Client: The target is a polymerase nucleotidyl transferase domain-containing protein, possibly just one domain of it.

Target sequence: MRPSEVLEKNREAIREATKRFNAANPRVFGSVARGEDRPDSDLDILVDALPGTTLFDLGGLLEELTDIMRGTEIHLLTPGDFPERVRVKVLQEAKPV

Starting antibody Fv: VH: EVQLVESGGGLVQPGGSLRLSCAASGYTGSFNLINWVRQAPGKGLEWVGRINLNSGNTQYSGKFKGRFTISADTSKNTAYLQMNSLRAEDTAVYYCARMEFLRGLTLKVWGQGTLVTVSS VL: DIQMTQSPSSLSASVGDRVTITCRSSQSLLWSNGVNVLEWYQQKPGKAPKLLIYKASNLQSGVPSRFSGSGSGTDFTLTISSLQPEDFATYYCFQIRDDILTFGQGTKVEIK

The predicted pose of the binder on its target:
């Protein structure tokens, strides 16, 4: 199953988990956002950290998303996890969950 | 599977410099964080700092007054620890460890360590 | 920085003994979701540390069930219910609550 199909089945679960772990604005980027994903592609998810969000919160979110979408490799990042130049391109490419 | 190999340790005189490498192989997914941890002979573990290999963002223990710099070469999936103005008390085995996010934030994968000896 | 203090610094014990090691943090390690962000590591001479316990009480895969972790807030305990020959090592607590991470000073468990 392609990650884009896995995303479609789980959009609401991703939104709910994101809020629970003190994050916001879940988006996808990479091959899924470009419509180029293959069955072995990763699902690249971008979130905004809210005030007070920690690495522990984000690790917990990654853990939960990985459990929800077993069989698909989940990559979770924030805009701050990119160099400034790349960040602009990722933000322009990203599409809302 | 992630594997880590430290290199670059050796004997150096006080005031000298040395650069350690931590080469990572295998999966490097979310938040790709490499930590440096040192241990002086007969002493406990001491966290030195970490780097996000994807972004280059670093965090340091407050103990190191700008003498140590952590950097990365993302194309080689390698972290570096640049140590300047070395002192005898910097003699230690230096480990790198990858922070794993699944099942908590843990230092599950460690390298073998590389020995730095600072001596006249 | 969160300071981590272990007690005792060393102990001598025989095979089969129950061993208890304590760790005290200078600030609460209890996160808002009820999870304690504390870990325990084992280190044998000449080897890298090995993860034993995460989130204060969760046993890492492959670690024997004689190891257990307990405690909350600022006071934590590692227990070895029946000490085995391979358990003679140094044990460290480690906090991951802050951006600056810290180990306890270590507890060496030696053969009596």
């Amino acid at each position: 199953m392609r990650p884009s199909e896995v995303l479609e089945k789980n959009r609401e679960a991703i939104r709910e988990a994101t809020k629970r772990f003190n994050a916001a604005n879940p988006r996808v980027f990479g091959s899924v956002a470009r419509g180029e994903d293959r069955p072995d592609s990763d699902l690249d998810i971008l979130v905004d950290a809210l005030p007070g969000t920690t690495l522990f919160d984000l690790g917990g979110l990654l853990e939960e998303l990985t459990d929800i979408m077993r069989g698909t490799e989940i990559h979770l990042l924030t805009p701050g996890d990119f160099p400034e130049r790349v960040r602009v391109k990722v933000l322009q490419e990203a599409k809302p969950v | 599977e992630v594997q880590l190999v430290e290199s670059g340790g050796g004997l150096v005189q006080p005031g000298g410099s040395l650069r350690l490498s931590c080469a990572a192989s295998g999966y490097t997914g979310s938040f790709n964080l490499i930590n440096w941890v040192r241990q002086a002979p007969g002493k406990g573990l001491e966290w030195v700092g970490r780097i996000n290999l994807n972004s280059g963002n670093t965090q340091y223990s407050g103990k190191f007054k700008g003498r140590f710099t952590i950097s990365a070469d993302t194309s080689k999936n390698t972290a570096y620890l640049q140590m300047n103005s070395l002192r005898a008390e910097d003699t230690a085995v230096y480990y790198c460890a990858r922070m794993e996010f699944l099942r908590g934030l843990t230092l599950k994968v460690w390298g073998q360590g590389t020995l730095v000896t600072v001596s006249s | 920085d969160i300071q981590m203090t272990q007690s005792p610094s060393s102990l001598s014990a025989s095979v089969g003994d129950r061993v208890t090691i304590t760790c005290r943090s200078s600030q609460s390690l209890l996160w808002s979701n009820g999870v304690n962000v504390l870990e325990w590591y084992q280190q044998k001479p000449g080897k890298a540390p090995k993860l034993l316990i995460y989130k204060a009480s969760n046993l890492q895969s492959g670690v024997p069930s004689r190891f257990s972790g307990s405690g909350s807030g600022t006071d934590f305990t590692l227990t070895i219910s029946s000490l085995q020959p391979e358990d003679f090592a140094t044990y460290y607590c480690f906090q991951i609550r802050d951006d600056i991470l810290t180990f306890g000073q270590g507890t060496k468990v030696e053969i009596k």

Consultant: The structures and binding effects are computed, not measured, and may be mistaken.

Client: Numbering each chain sequentially, what does VH N54->I do?

Consultant: Predicted affinity decreases. VH N54, in CDR-H2, only grazes target D81 and P83, and with isoleucine there is no reliable pose. A polar side chain may suit this edge better, but such faint contacts explain little.

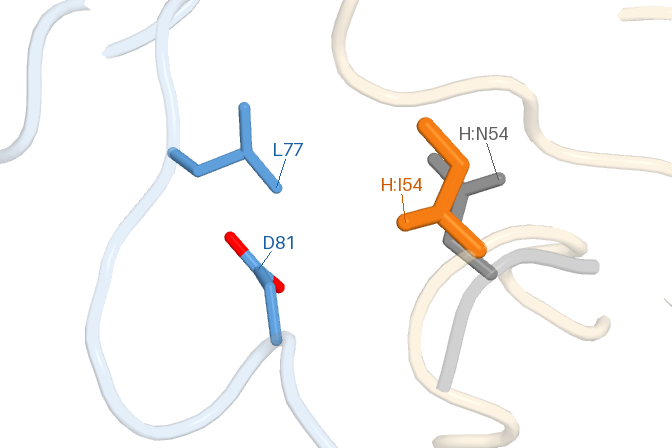
VH N54->I near target L77 and D81, with the old side chain gray, the new one orange and target residues blue. Each close-up shows one of several predicted models, with close polar atoms joined by dashes; the text follows the consensus of the predictions, so the two can differ.

Client: What about VH R103->S, in CDR-H3?

Consultant: Computed binding holds steady. Arginine hydrogen-bonds to target E63 through its backbone. Serine hardly reaches E63, but the backbone of VH G104 takes over, suggesting the positive charge is dispensable. We keep the starting design.

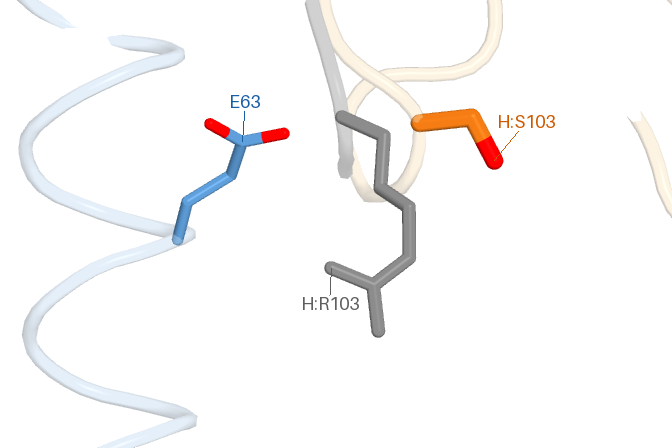
VH R103->S beside target E63.

Client: And VH L105->W, in the same loop?

Consultant: Predicted affinity is about the same, so leucine stays. Both residues rest against target L55 and F56. Tryptophan also reaches target G59 and hydrogen-bonds to the L55 backbone, but VH L102 loses its packing on target E63, perhaps offsetting the gain.

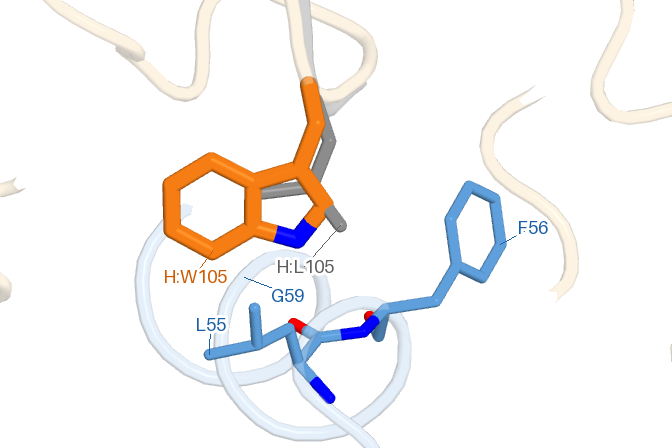
VH L105->W with target L55, F56 and G59.

Client: How does VL I96->T fare?

Consultant: The calculation is roughly indifferent. In CDR-L3, isoleucine lies against target F56, while the smaller, polar threonine makes no lasting contact. That packing seems to matter little here, and the mutation is not kept.

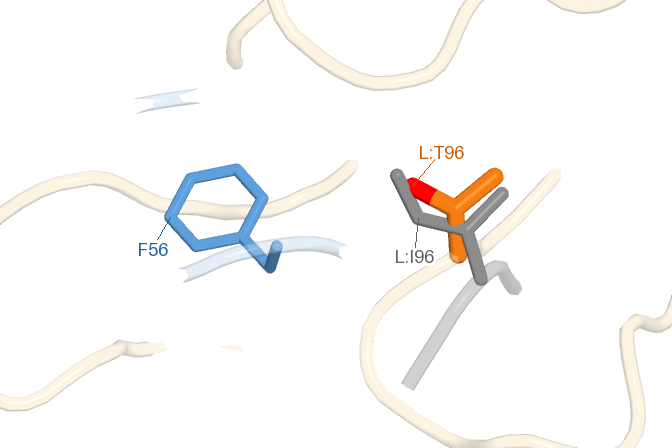
VL I96->T beside target F56.

Client: What happens with VL W31->Y?

Consultant: Predicted affinity increases greatly, making this the best design so far. In CDR-L1, tryptophan covers target T54, F56 and D57 and hydrogen-bonds to D57. Tyrosine stays against F56 and hydrogen-bonds to T54. VL D99 also gains contact with T54 and a hydrogen bond to the target L55 backbone, so the slimmer ring may let neighboring loops settle better.

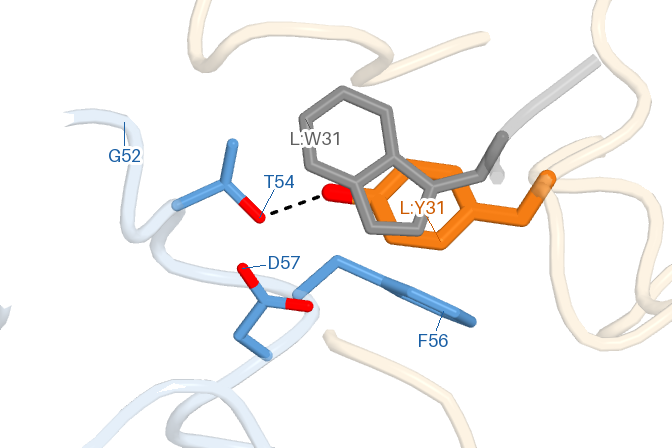
VL W31->Y with target T54, F56 and D57.

Client: What about VL V37->A on that design?

Consultant: Computed binding goes down, so valine stays. Either side chain at this CDR-L1 position touches target F56. VL I96 gains packing on F56 while VL D99 loses it on target L55, a trade that doesn't clearly explain the result.

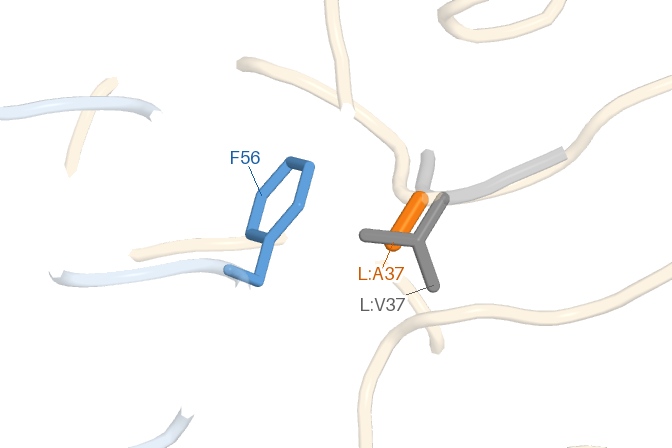
VL V37->A beside target F56.

Client: And VH S30->G + VH S55->Y + VH L105->N?

Consultant: This variant is strongly disfavored by the calculation and has no dependable pose. Beforehand, VH S30 and S55 hydrogen-bond to the backbone of target L76 and G80, respectively, and VH L105 covers target L55 and F56. Losing a hydroxyl, adding bulk or making a hydrophobic contact polar could each hurt, but their effects can't be separated.

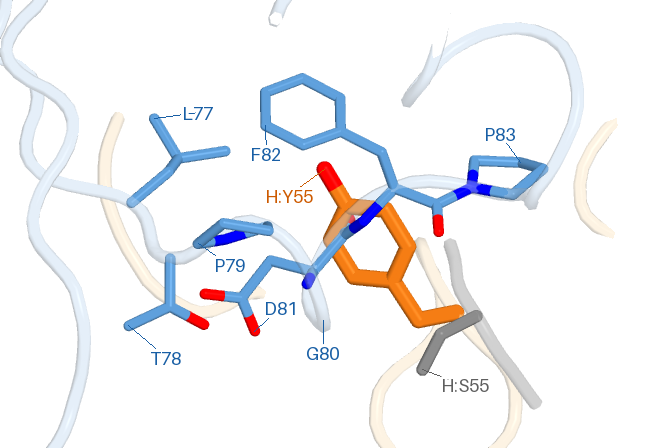
VH S55->Y, with the variant laid onto the earlier design's pose, near target G80, D81 and F82.

Client: How about VH G104->K + VH L105->I + VL D99->G?

Consultant: Predicted affinity decreases sharply, again without a trustworthy pose. Lysine replaces a glycine that skims target F56 and E63, isoleucine reshapes the contact with target L55 and F56, and VL G99 lacks the side chain that met target T54 and L55. Crowding or lost support is plausible, with no single mutation to blame.

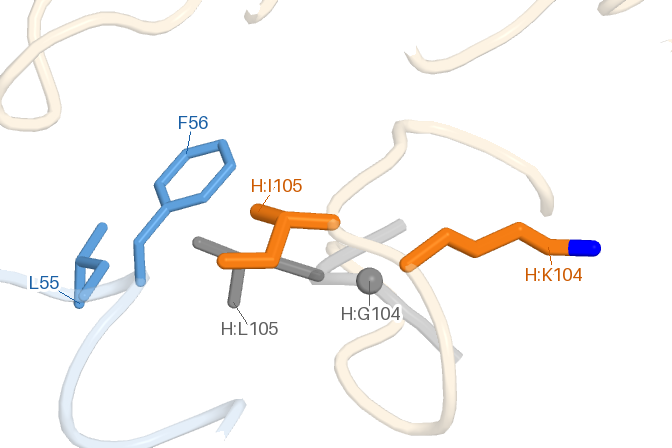
VH L105->I + VH G104->K near target L55 and F56.

Client: What comes of VH L102->G + VL R97->L + VL I100->L?

Consultant: Computed binding goes up, and all three enter the best design so far. VH 102 goes from packing against target L62 and E63 to just brushing that helix. VL 97 begins to graze target T54, and VL 100 has no stable contact either way. VL Y31 even loses its hydrogen bond to T54, so the contacts neither explain the gain nor assign credit.

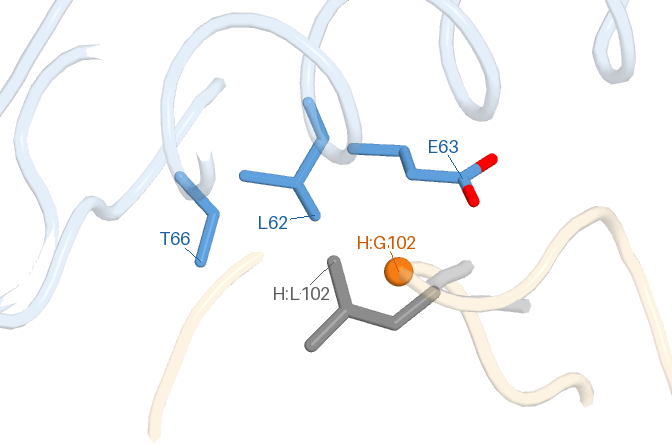
VH L102->G beside target L62, E63 and T66.

Client: And VL V37->A in this background?

Consultant: This time it is favored by the calculation and joins the best design so far. Alanine still meets target F56, VL I96 again gains packing there, and VL D99 again loses it on target L55. The same contact changes give the opposite outcome, so the preferred size presumably depends on the surrounding loops.

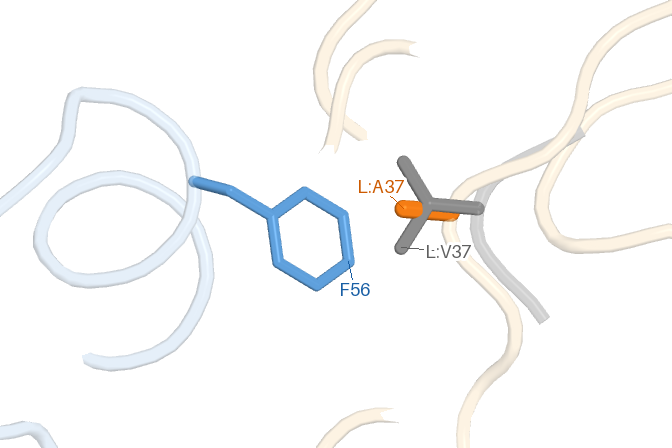
VL V37->A next to target F56.

Client: What does VL S32->G + VL L97->R + VL D98->R do?

Consultant: Predicted affinity decreases. VL L97 now sits against target F56, which arginine only grazes. VL 32 loses a faint contact with target R20, and VL 98 skims target T54 either way. Putting a charge in place of hydrophobic packing may be the cost, though this variant doesn't isolate it.

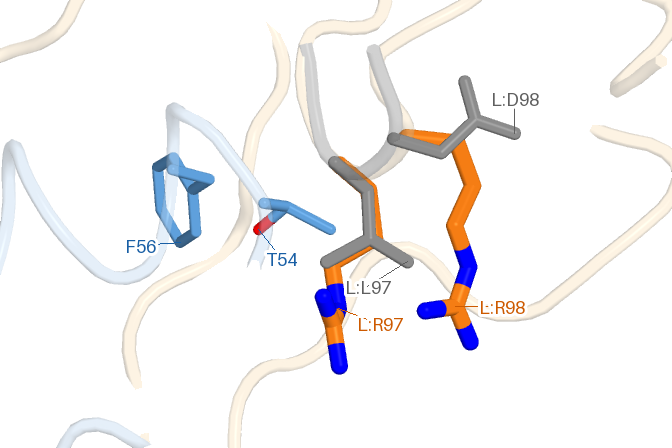
VL L97->R + VL D98->R near target T54 and F56.

Client: And VH Y27->L + VH N52->D + VL I96->V?

Consultant: The calculation disfavors them. VH 27 has no persistent contact before or after, and VL 96 still meets target F56. VH N52 hydrogen-bonds to target D81, whereas aspartate puts two negative charges together, and VH S55 loses its bond to the target G80 backbone. Repulsion is a likely cause, though untested alone.

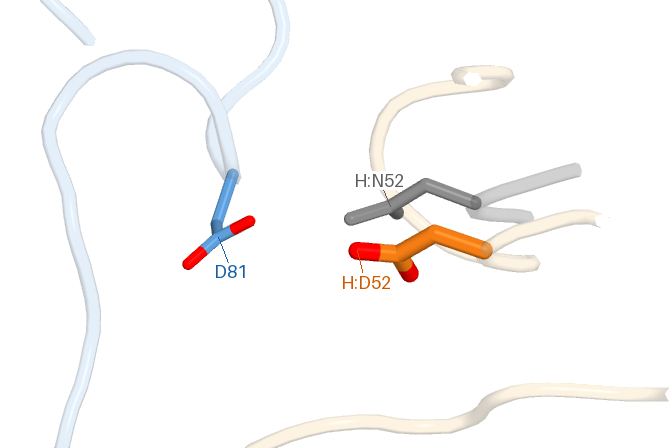
VH N52->D beside target D81.

Client: How does VL Y31->R fare?

Consultant: Computed binding goes down steeply. In the best design so far, tyrosine lies against target F21, F56 and D57 and hydrogen-bonds to D57. Arginine keeps F56 and forms a salt bridge with D57, but loses F21, while VH R50 loses target L55 and VL D99 loses its packing on target T54. Charge pairing apparently can't replace the ring's fit.

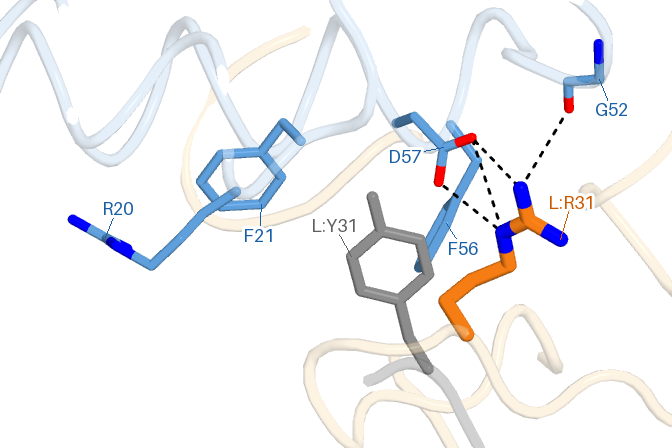
VL Y31->R with target F21, F56 and D57.

Client: What about VH G102->H + VL Y31->F + VL D99->T?

Consultant: Predicted affinity decreases by a wide margin. Phenylalanine keeps the ring's packing but cannot hydrogen-bond to target D57. VL T99 gives up both target T54 and the bond to the L55 backbone, and VH H102 loses a light touch on target E63. A new hydrogen bond from VH Y27 to target H75 evidently doesn't compensate.

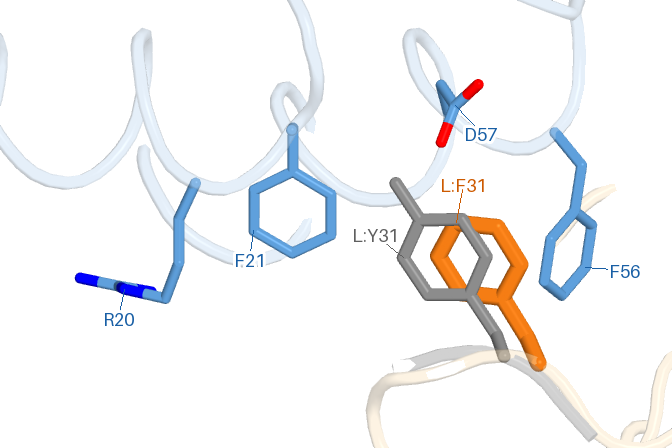
VL Y31->F with target R20, F21, F56 and D57.

Client: And VL Y31->F alone?

Consultant: It is heavily disfavored by the calculation. The ring still meets target F21, F56 and D57, and only the hydroxyl and its bond to D57 disappear. That points to the hydroxyl as an important part of tyrosine's fit.

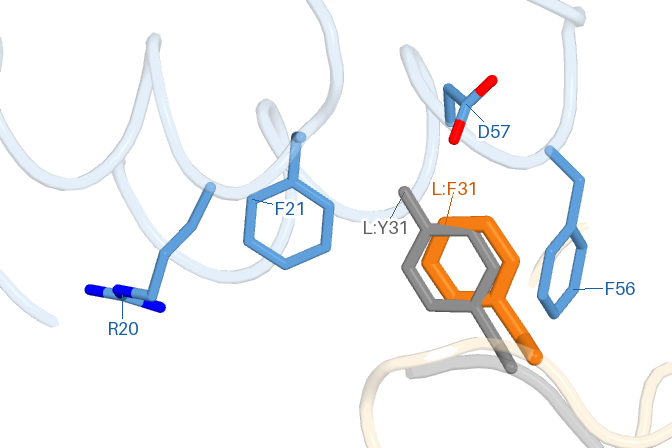
VL Y31->F on its own, with target F21, F56 and D57.

Client: What happens next door with VL S32->F?

Consultant: Computed binding is essentially unchanged. Serine scarcely reaches target R20, while phenylalanine lies against R20 and F21. Extra contact at this edge brings no evident benefit, so serine stays.

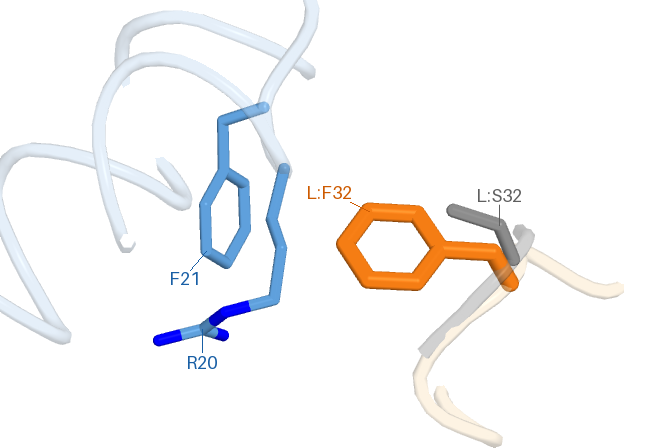
VL S32->F near target R20 and F21.

Client: How about VH Y27->F + VH G102->K + VL Y31->W?

Consultant: Predicted affinity decreases markedly. VH 27 still has no lasting contact, and VH K102, like glycine, only skims target E63. Tryptophan retains target F56 and the D57 hydrogen bond but misses F21. This fits the earlier preference for tyrosine, although the other mutations may contribute.

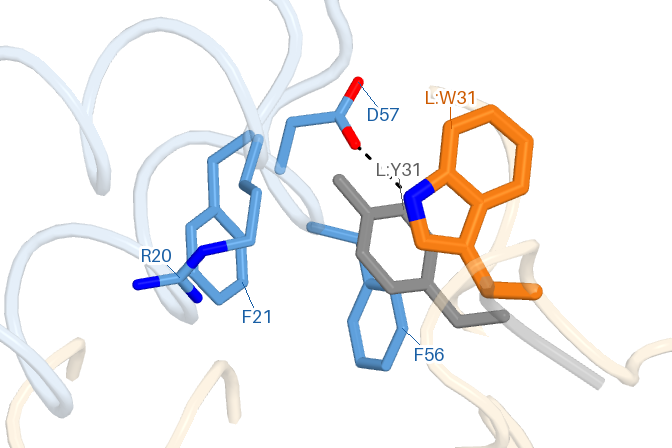
VL Y31->W with target F21, F56 and D57.

Client: And VH L105->M?

Consultant: Computed binding stays about level, so leucine remains. Methionine covers the same target L55 and F56. VH F101 gains contact with L55 and VH G104 a backbone bond to target E63, while VH F31 loses target L77. This spot seems to accept several large hydrophobic side chains.

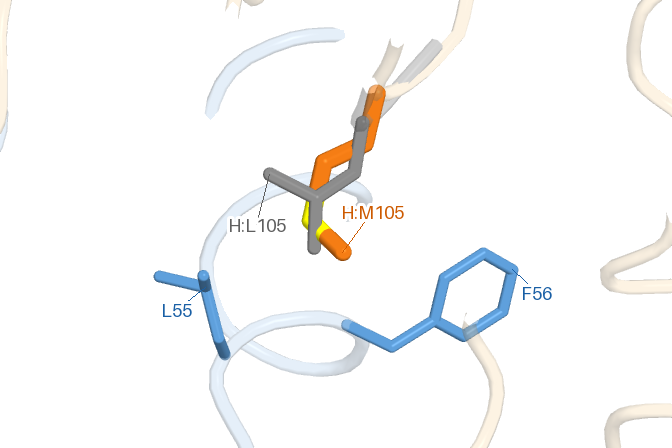
VH L105->M with target L55 and F56.

Client: Which design is best overall?

Consultant: The one carrying VH L102->G + VL W31->Y + VL V37->A + VL R97->L + VL I100->L. Its predicted affinity is far above that of the start, and its modelled interface is confident.

Final sequence: VH: EVQLVESGGGLVQPGGSLRLSCAASGYTGSFNLINWVRQAPGKGLEWVGRINLNSGNTQYSGKFKGRFTISADTSKNTAYLQMNSLRAEDTAVYYCARMEFGRGLTLKVWGQGTLVTVSS VL: DIQMTQSPSSLSASVGDRVTITCRSSQSLLYSNGVNALEWYQQKPGKAPKLLIYKASNLQSGVPSRFSGSGSGTDFTLTISSLQPEDFATYYCFQILDDLLTFGQGTKVEIK

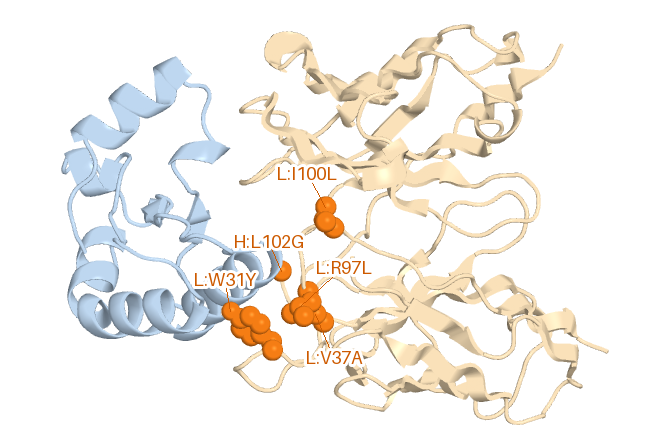
The final complex, with the target pale blue, the binder pale orange and side chains that differ from the start as orange spheres.

Client: What does this target want from a binder?

Consultant: The predictions favor hydrophobic cover for target L55 and F56, supplied by VH L33 and L105 and VL A37, I96 and L97. The clearest preference is tyrosine at VL 31, whose ring meets target F21 and F56 while its hydroxyl bonds to D57. Nearby, VL D99 bonds to the target L55 backbone.

In the modelled interface, VH F31 rests on target L58, L76 and L77, and VL K55 pairs with target E63, though neither is varied. Small, neutral polar residues appear to suit the rest, with VH N52 bonding to target D81 and VH S55 and N57 to the G80 backbone.

The calculation disfavors arginine, phenylalanine and tryptophan at VL 31. Combined mutations suggest, less firmly, avoiding a negative charge facing target D81 and polar or charged replacements at VH 105 and VL 97. Added bulk at VH 105 or VL 32 brings no predicted gain, and the preference for alanine at VL 37 depends on the rest of the design.